# Replacing residues in an antibody against an EthD domain protein

The target is an EthD domain-containing protein from the fungus Elsinoe australis. The starting antibody Fv sits across a helical stretch, the adjoining loops and neighboring strands, a surface that mixes hydrophobic and charged side chains. Every structure and outcome here is computed, and none comes from a binding experiment.

Target: MSDGKFSIQVLYPASAAPTFNMDYYINVHVKKATDAFKDAGILSCIVSQLDPSSGYCVSTMMIFESKEAVEKNMSGPVAEELRNDVPNFSSEEPISLAGGVVSML

Starting Fv: VH: QVQLVQSGAEVKKPGASVKVSCKASGFTFELSFLHWVRQAPGQRLEWMGWIQEMFDILIYDAKFQGRVTITRDTSASTAYMELSSLRSEDTAVYYCARTRGFFIYFYVWGQGTLVTVSS VL: DIVMTQSPDSLAVSLGERATINCKSSQSLGKKKKKKGGGAWYQQKPGQPPKLLIYWANKRASGVPDRFSGSGSGTDFTLTISSLQAEDVAVYYCKQSGMYSTFGGGTKVEIK

Numbering runs sequentially along each chain. Antibody residues are marked VH or VL, and unmarked residues are the target's. Each mutant is built on and compared with the reference, the best design so far.

1. What do VH Phe55→Leu, VH Tyr107→Arg and VL Lys34→Gln do together? The phenylalanine, in CDR-H2, rests against Phe6 and Lys67, while the other two make no lasting contact. Prediction: the mutant is a better predicted binder and becomes the reference. The leucine meets Phe6 and Val70 and hydrogen-bonds to Lys67 through backbone, and the arginine forms a salt bridge with Glu93. Either could explain the gain.

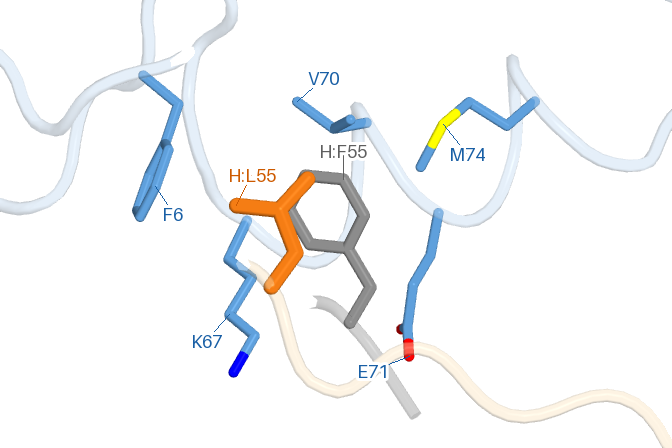
VH Phe55→Leu near Phe6, Lys67 and Val70, with the old side chain gray, the new one orange and target residues blue. Here and below, any dashes link polar atoms that lie close in one sampled model; some don't hold up in repeat predictions, and the text doesn't count them.

2. How does VH Phe102→Val fare? This CDR-H3 ring lies against Ile8 and Met74, with a backbone hydrogen bond to Arg83. Prediction: it is disfavored by the calculation. Valine keeps the bond and touches Arg83, but seems too short to reach the two hydrophobic side chains.

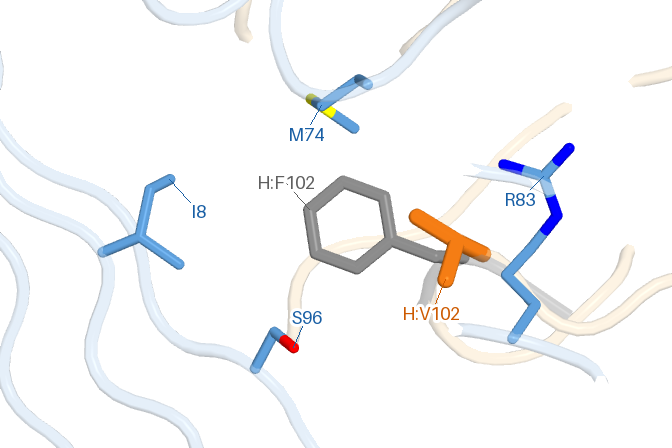
VH Phe102→Val with Ile8, Met74 and Arg83.

3. What about VH Phe103→Leu with VL Ser97→Tyr? The phenylalanine covers Arg83, Val86 and Pro94, and the CDR-L3 serine hydrogen-bonds to Asn84. Prediction: computed binding is about unchanged. Leucine touches only Arg83 and Glu93, while tyrosine bonds to the backbone of Arg83 and Asn84 and reaches Pro87. A loss and a gain may cancel.

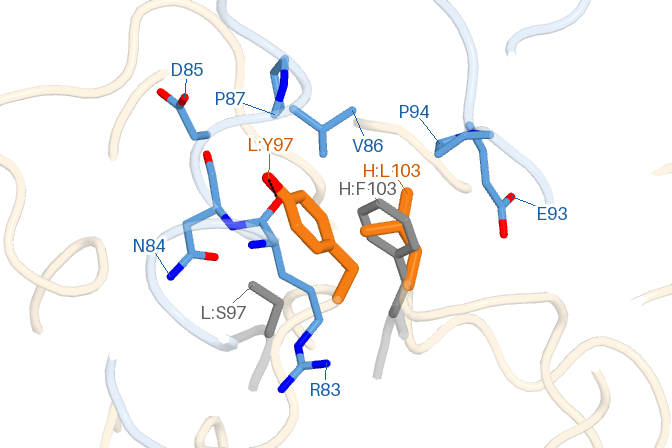
VH Phe103→Leu and VL Ser97→Tyr with Arg83, Asn84, Val86 and Pro87.

4. What happens with VH Phe102→Gln? A polar amide replaces the ring beside Ile8 and Met74. Prediction: the mutant underperforms in silico. Like valine, glutamine holds on to Arg83 but loses both hydrophobic partners, so a longer side chain alone appears insufficient.

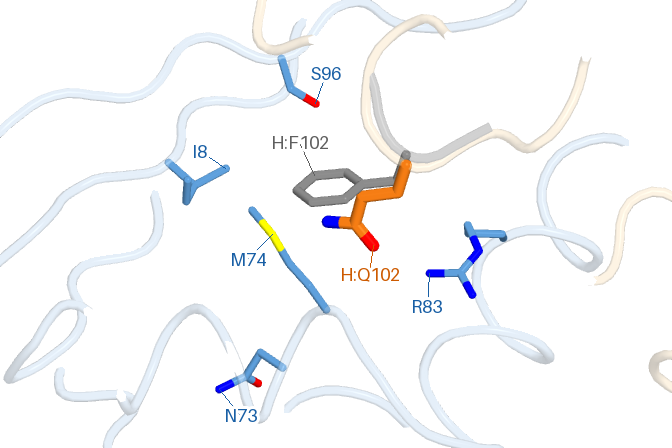
VH Phe102→Gln with Ile8, Met74 and Arg83.

5. What does the charge reversal VH Asp56→Arg do? This CDR-H2 aspartate only grazes Lys67. Prediction: the mutant is strongly disfavored by the calculation. The complex cannot be modelled reliably, so there are no new contacts to read. Repulsion between arginine and Lys67 is a plausible cause.

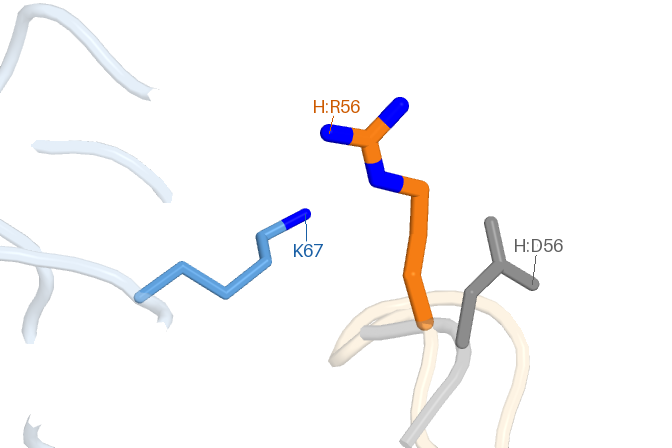
VH Asp56→Arg beside Lys67.

6. How do VH Glu30→Arg and VH Tyr105→Ser combine? The CDR-H1 glutamate leans on Ile95, and the CDR-H3 tyrosine brushes Glu93. Prediction: the calculation sees little difference. Serine hydrogen-bonds to Glu93, but arginine leaves Ile95 and VH Leu31 loses its backbone pairing with Ser96, perhaps an even trade.

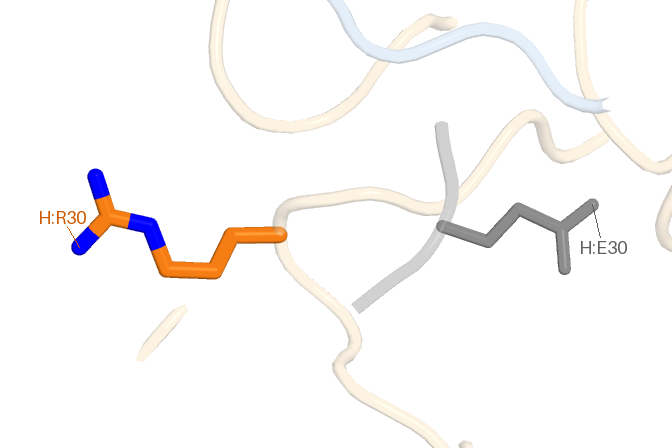
VH Glu30→Arg, with the old binder laid onto the new pose and no target residue near enough to draw.

7. What follows from VH Tyr105→Asn with VL Ser97→Asp? The tyrosine skims Glu93, and the serine hydrogen-bonds to Asn84. Prediction: the mutant is predicted to bind much more tightly and becomes the reference. Asparagine bonds to Glu93, while aspartate sits loosely by Arg83 and Asn84. In CDR-H1, VH Phe29 gains Ile95 and VH Glu30 bonds to Tyr56, as VH Leu31 leaves Ser96. The acid may complement Arg83, and the shifted loop may help, but neither replacement is tested alone.

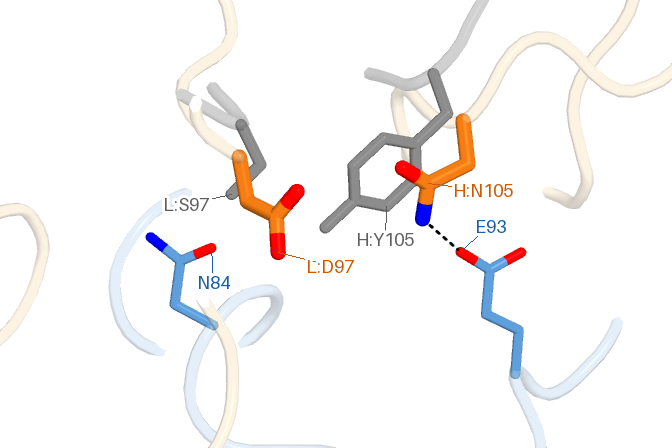
VL Ser97→Asp and VH Tyr105→Asn with Asn84 and Glu93.

8. Where does VH Phe102→Met lead? The ring now lies against Met74 and Arg83. Prediction: this is a poorer predicted binder. Methionine keeps Met74 and the backbone bond but no longer presses against Arg83, and VH Glu30 loses Tyr56. A flexible chain probably fills this space less well than a broad ring.

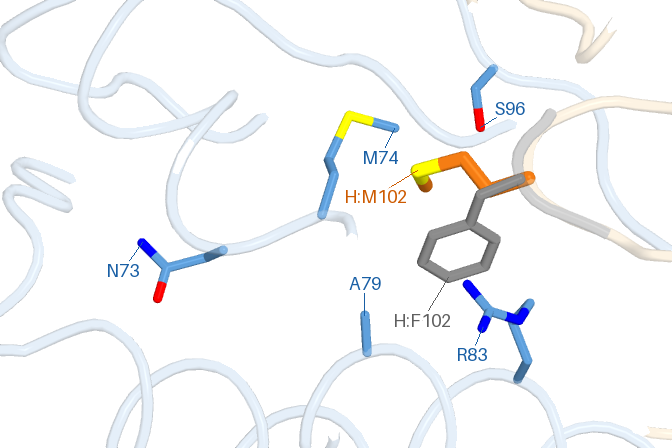
VH Phe102→Met with Met74, Ala79 and Arg83.

9. What is the effect of VH Ile59→Ser, VH Phe103→Gln and VL Gln34→Ser? The isoleucine grazes Ser75, the ring spans Arg83, Val86, Glu93 and Pro94, and the CDR-L1 glutamine bonds to the Asn84 backbone. Prediction: the combination is computed to be unfavorable. VH Ser59 loses contact, VL Ser34 bonds to Asn88, and VH Gln103 keeps only Glu93. Lost hydrophobic cover is a likely cost, though the effects cannot be separated.

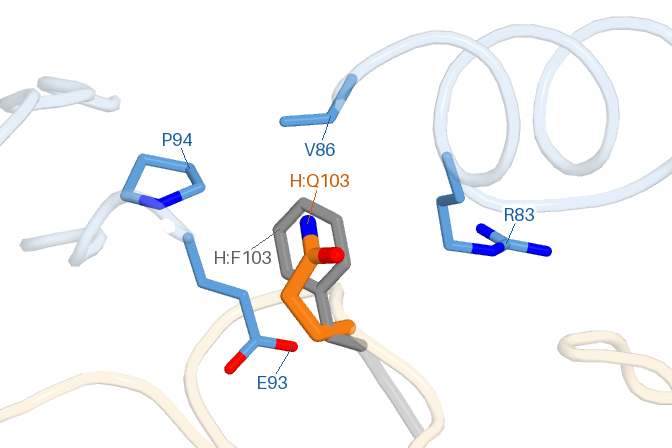
VH Phe103→Gln with Arg83, Val86, Glu93 and Pro94.

10. How about VH Phe103→Met, VL Lys32→Glu and VL Met99→Ser? The ring occupies the patch around Val86 and Pro94, the lysine has no regular partner, and the CDR-L3 methionine makes a backbone hydrogen bond to Glu80. Prediction: the mutant is level with the reference in silico. VH Met103 retains all the ring's partners, suggesting that a long hydrophobic chain can serve here. The serine touches Glu80, and the glutamate stays clear of the target.

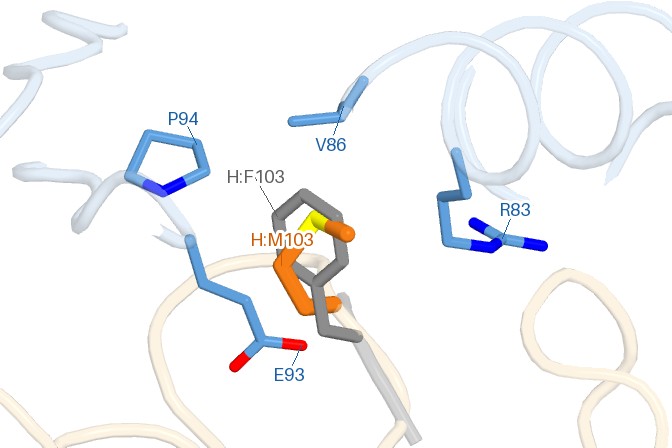
VH Phe103→Met with Arg83, Val86, Glu93 and Pro94.

11. What does VL Gly39→Leu change? This CDR-L1 glycine makes no lasting target contact. Prediction: the mutant is predicted to bind more weakly. Leucine finds no partner either, and backbone bonds from VL Lys35 to Asn88 and VL Met99 to Glu80 disappear. The added bulk may disturb the light-chain loops.

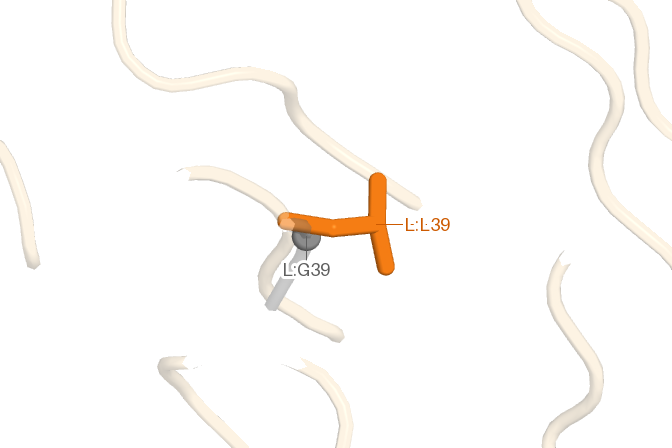
VL Gly39→Leu, with no target residue close enough to draw.

12. How do VH Arg100→Lys and VL Met99→Arg perform? The CDR-H3 arginine bonds to the Glu93 backbone and lies along Glu93 and Ile95, while the methionine bonds to Glu80. Prediction: the pair underperforms in silico. The new arginine forms a salt bridge with Glu80, but lysine keeps only Ile95, perhaps for want of arginine's broad hydrogen-bonding head.

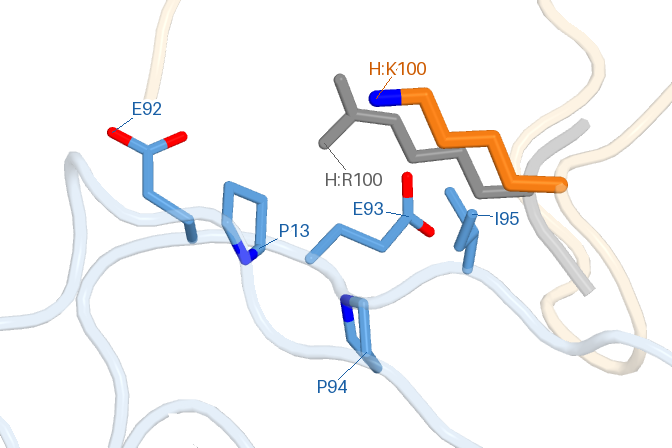
VH Arg100→Lys with Glu93, Pro94 and Ile95.

13. And VL Met99→Arg by itself? The starting point is again the backbone bond to Glu80. Prediction: it is disfavored by the calculation. The salt bridge forms, but that bond goes, as do heavy-chain contacts with Ile95, Tyr56 and Met74. The charge pair may come at the price of a shifted fit.

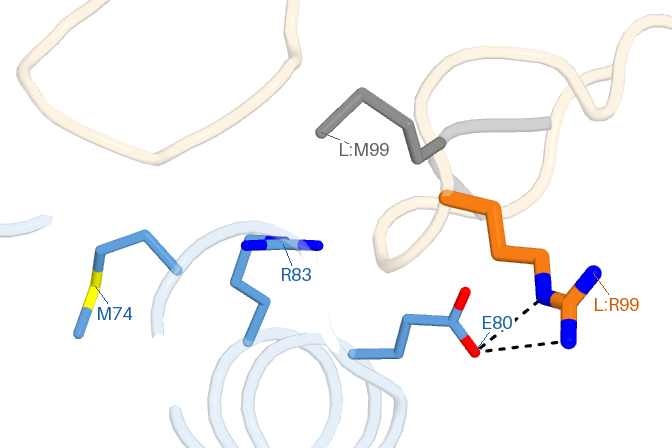
VL Met99→Arg with Met74, Glu80 and Arg83.

14. What if VH Phe102→Met joins VL Met99→Arg? The old residues engage Met74 and Arg83, and Glu80, respectively. Prediction: the combination is a poorer predicted binder. Methionine again fails to press against Arg83, and arginine now hardly reaches Glu80. Neither seems to compensate for the other.

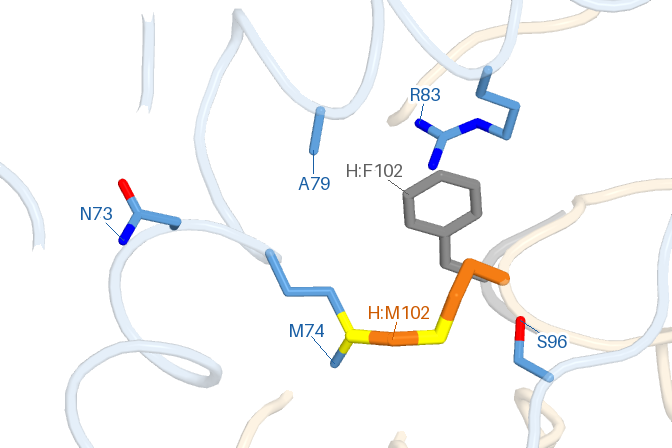
VH Phe102→Met with Met74, Ala79 and Arg83.

15. What comes of VH Ile59→Tyr? This CDR-H2 isoleucine lightly touches Ser75. Prediction: the replacement is computed to be unfavorable. Tyrosine makes no lasting contact, and nearby VH Ile57 loses Val70. The ring may unsettle the loop, though the contacts say little.

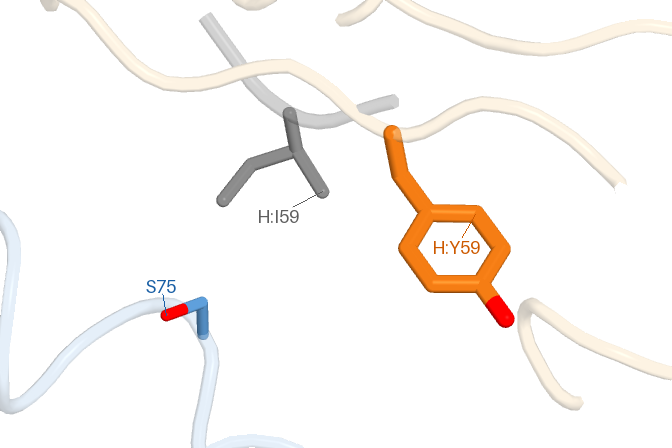
VH Ile59→Tyr near Ser75.

16. How does VH Gln52→Glu compare? This CDR-H2 glutamine rests against Met74. Prediction: the mutant outperforms the reference in silico and takes its place. Glutamate, similar in shape, keeps Met74, and VH Ile59 settles against Ser75. No salt bridge appears, so the contacts leave the gain largely unexplained.

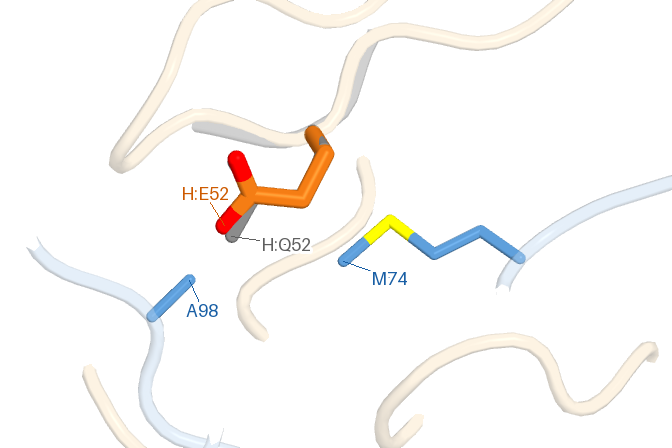
VH Gln52→Glu with Met74 and Ala98.

17. What do VH Phe102→Met, VH Ile104→Leu and VL Gly98→Phe yield? The ring contacts Met74, Ala79, Leu82 and Arg83, while the isoleucine grazes Arg83 and the CDR-L3 glycine grazes Glu80. Prediction: the mutant is predicted to bind far more weakly. Methionine loses its packing with Leu82 and Arg83, leucine touches Arg83, and the new phenylalanine scarcely meets Glu80. Bulk in place of glycine may compound the cost of methionine.

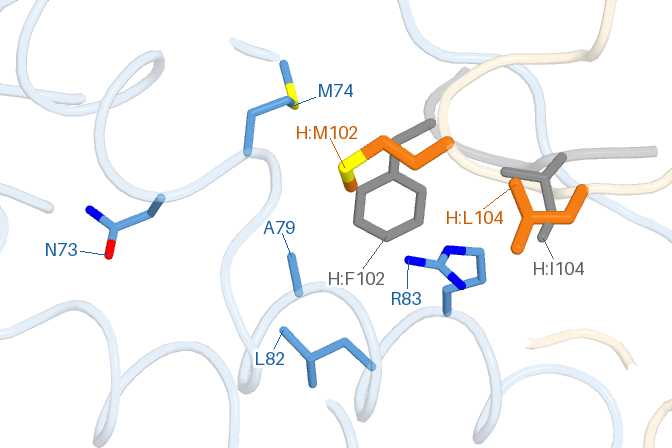
VH Phe102→Met and VH Ile104→Leu with Met74, Ala79, Leu82 and Arg83.

The best design is mutant 16, which carries VH Gln52→Glu, VH Phe55→Leu, VH Tyr105→Asn, VH Tyr107→Arg, VL Lys34→Gln and VL Ser97→Asp. It is a far better predicted binder than the start, with a confidently modelled interface.

Final Fv: VH: QVQLVQSGAEVKKPGASVKVSCKASGFTFELSFLHWVRQAPGQRLEWMGWIEEMLDILIYDAKFQGRVTITRDTSASTAYMELSSLRSEDTAVYYCARTRGFFINFRVWGQGTLVTVSS VL: DIVMTQSPDSLAVSLGERATINCKSSQSLGKKKQKKGGGAWYQQKPGQPPKLLIYWANKRASGVPDRFSGSGSGTDFTLTISSLQAEDVAVYYCKQDGMYSTFGGGTKVEIK

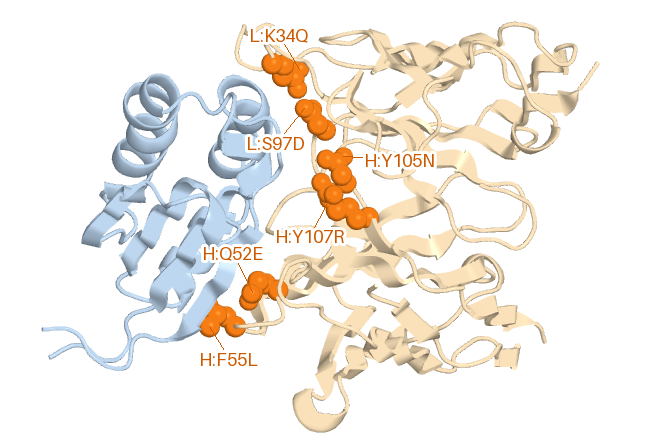
The final complex, with the target pale blue, the binder pale orange and side chains that differ from the start as orange spheres.

The predictions favor a hydrophobic center with polar partners around it. VH Phe102 fits against Met74, Ala79, Leu82 and Arg83, and every alternative tried does worse. VH position 103 appears to need a sizable hydrophobic side chain by Val86 and Pro94. Glu93 takes hydrogen bonds from VH Arg100 and VH Asn105 and a salt bridge from VH Arg107, while VL Trp56 and VL Lys59 hold the loop around Glu92.

In CDR-H2, the favored design places VH Leu55 against Phe6 and keeps acids at VH positions 52 and 56. It also has an acid at VL position 97. The calculations argue against arginine at VH position 56 or VL position 99, tyrosine at VH position 59, and bulk in place of VL Gly39 or, less certainly, VL Gly98.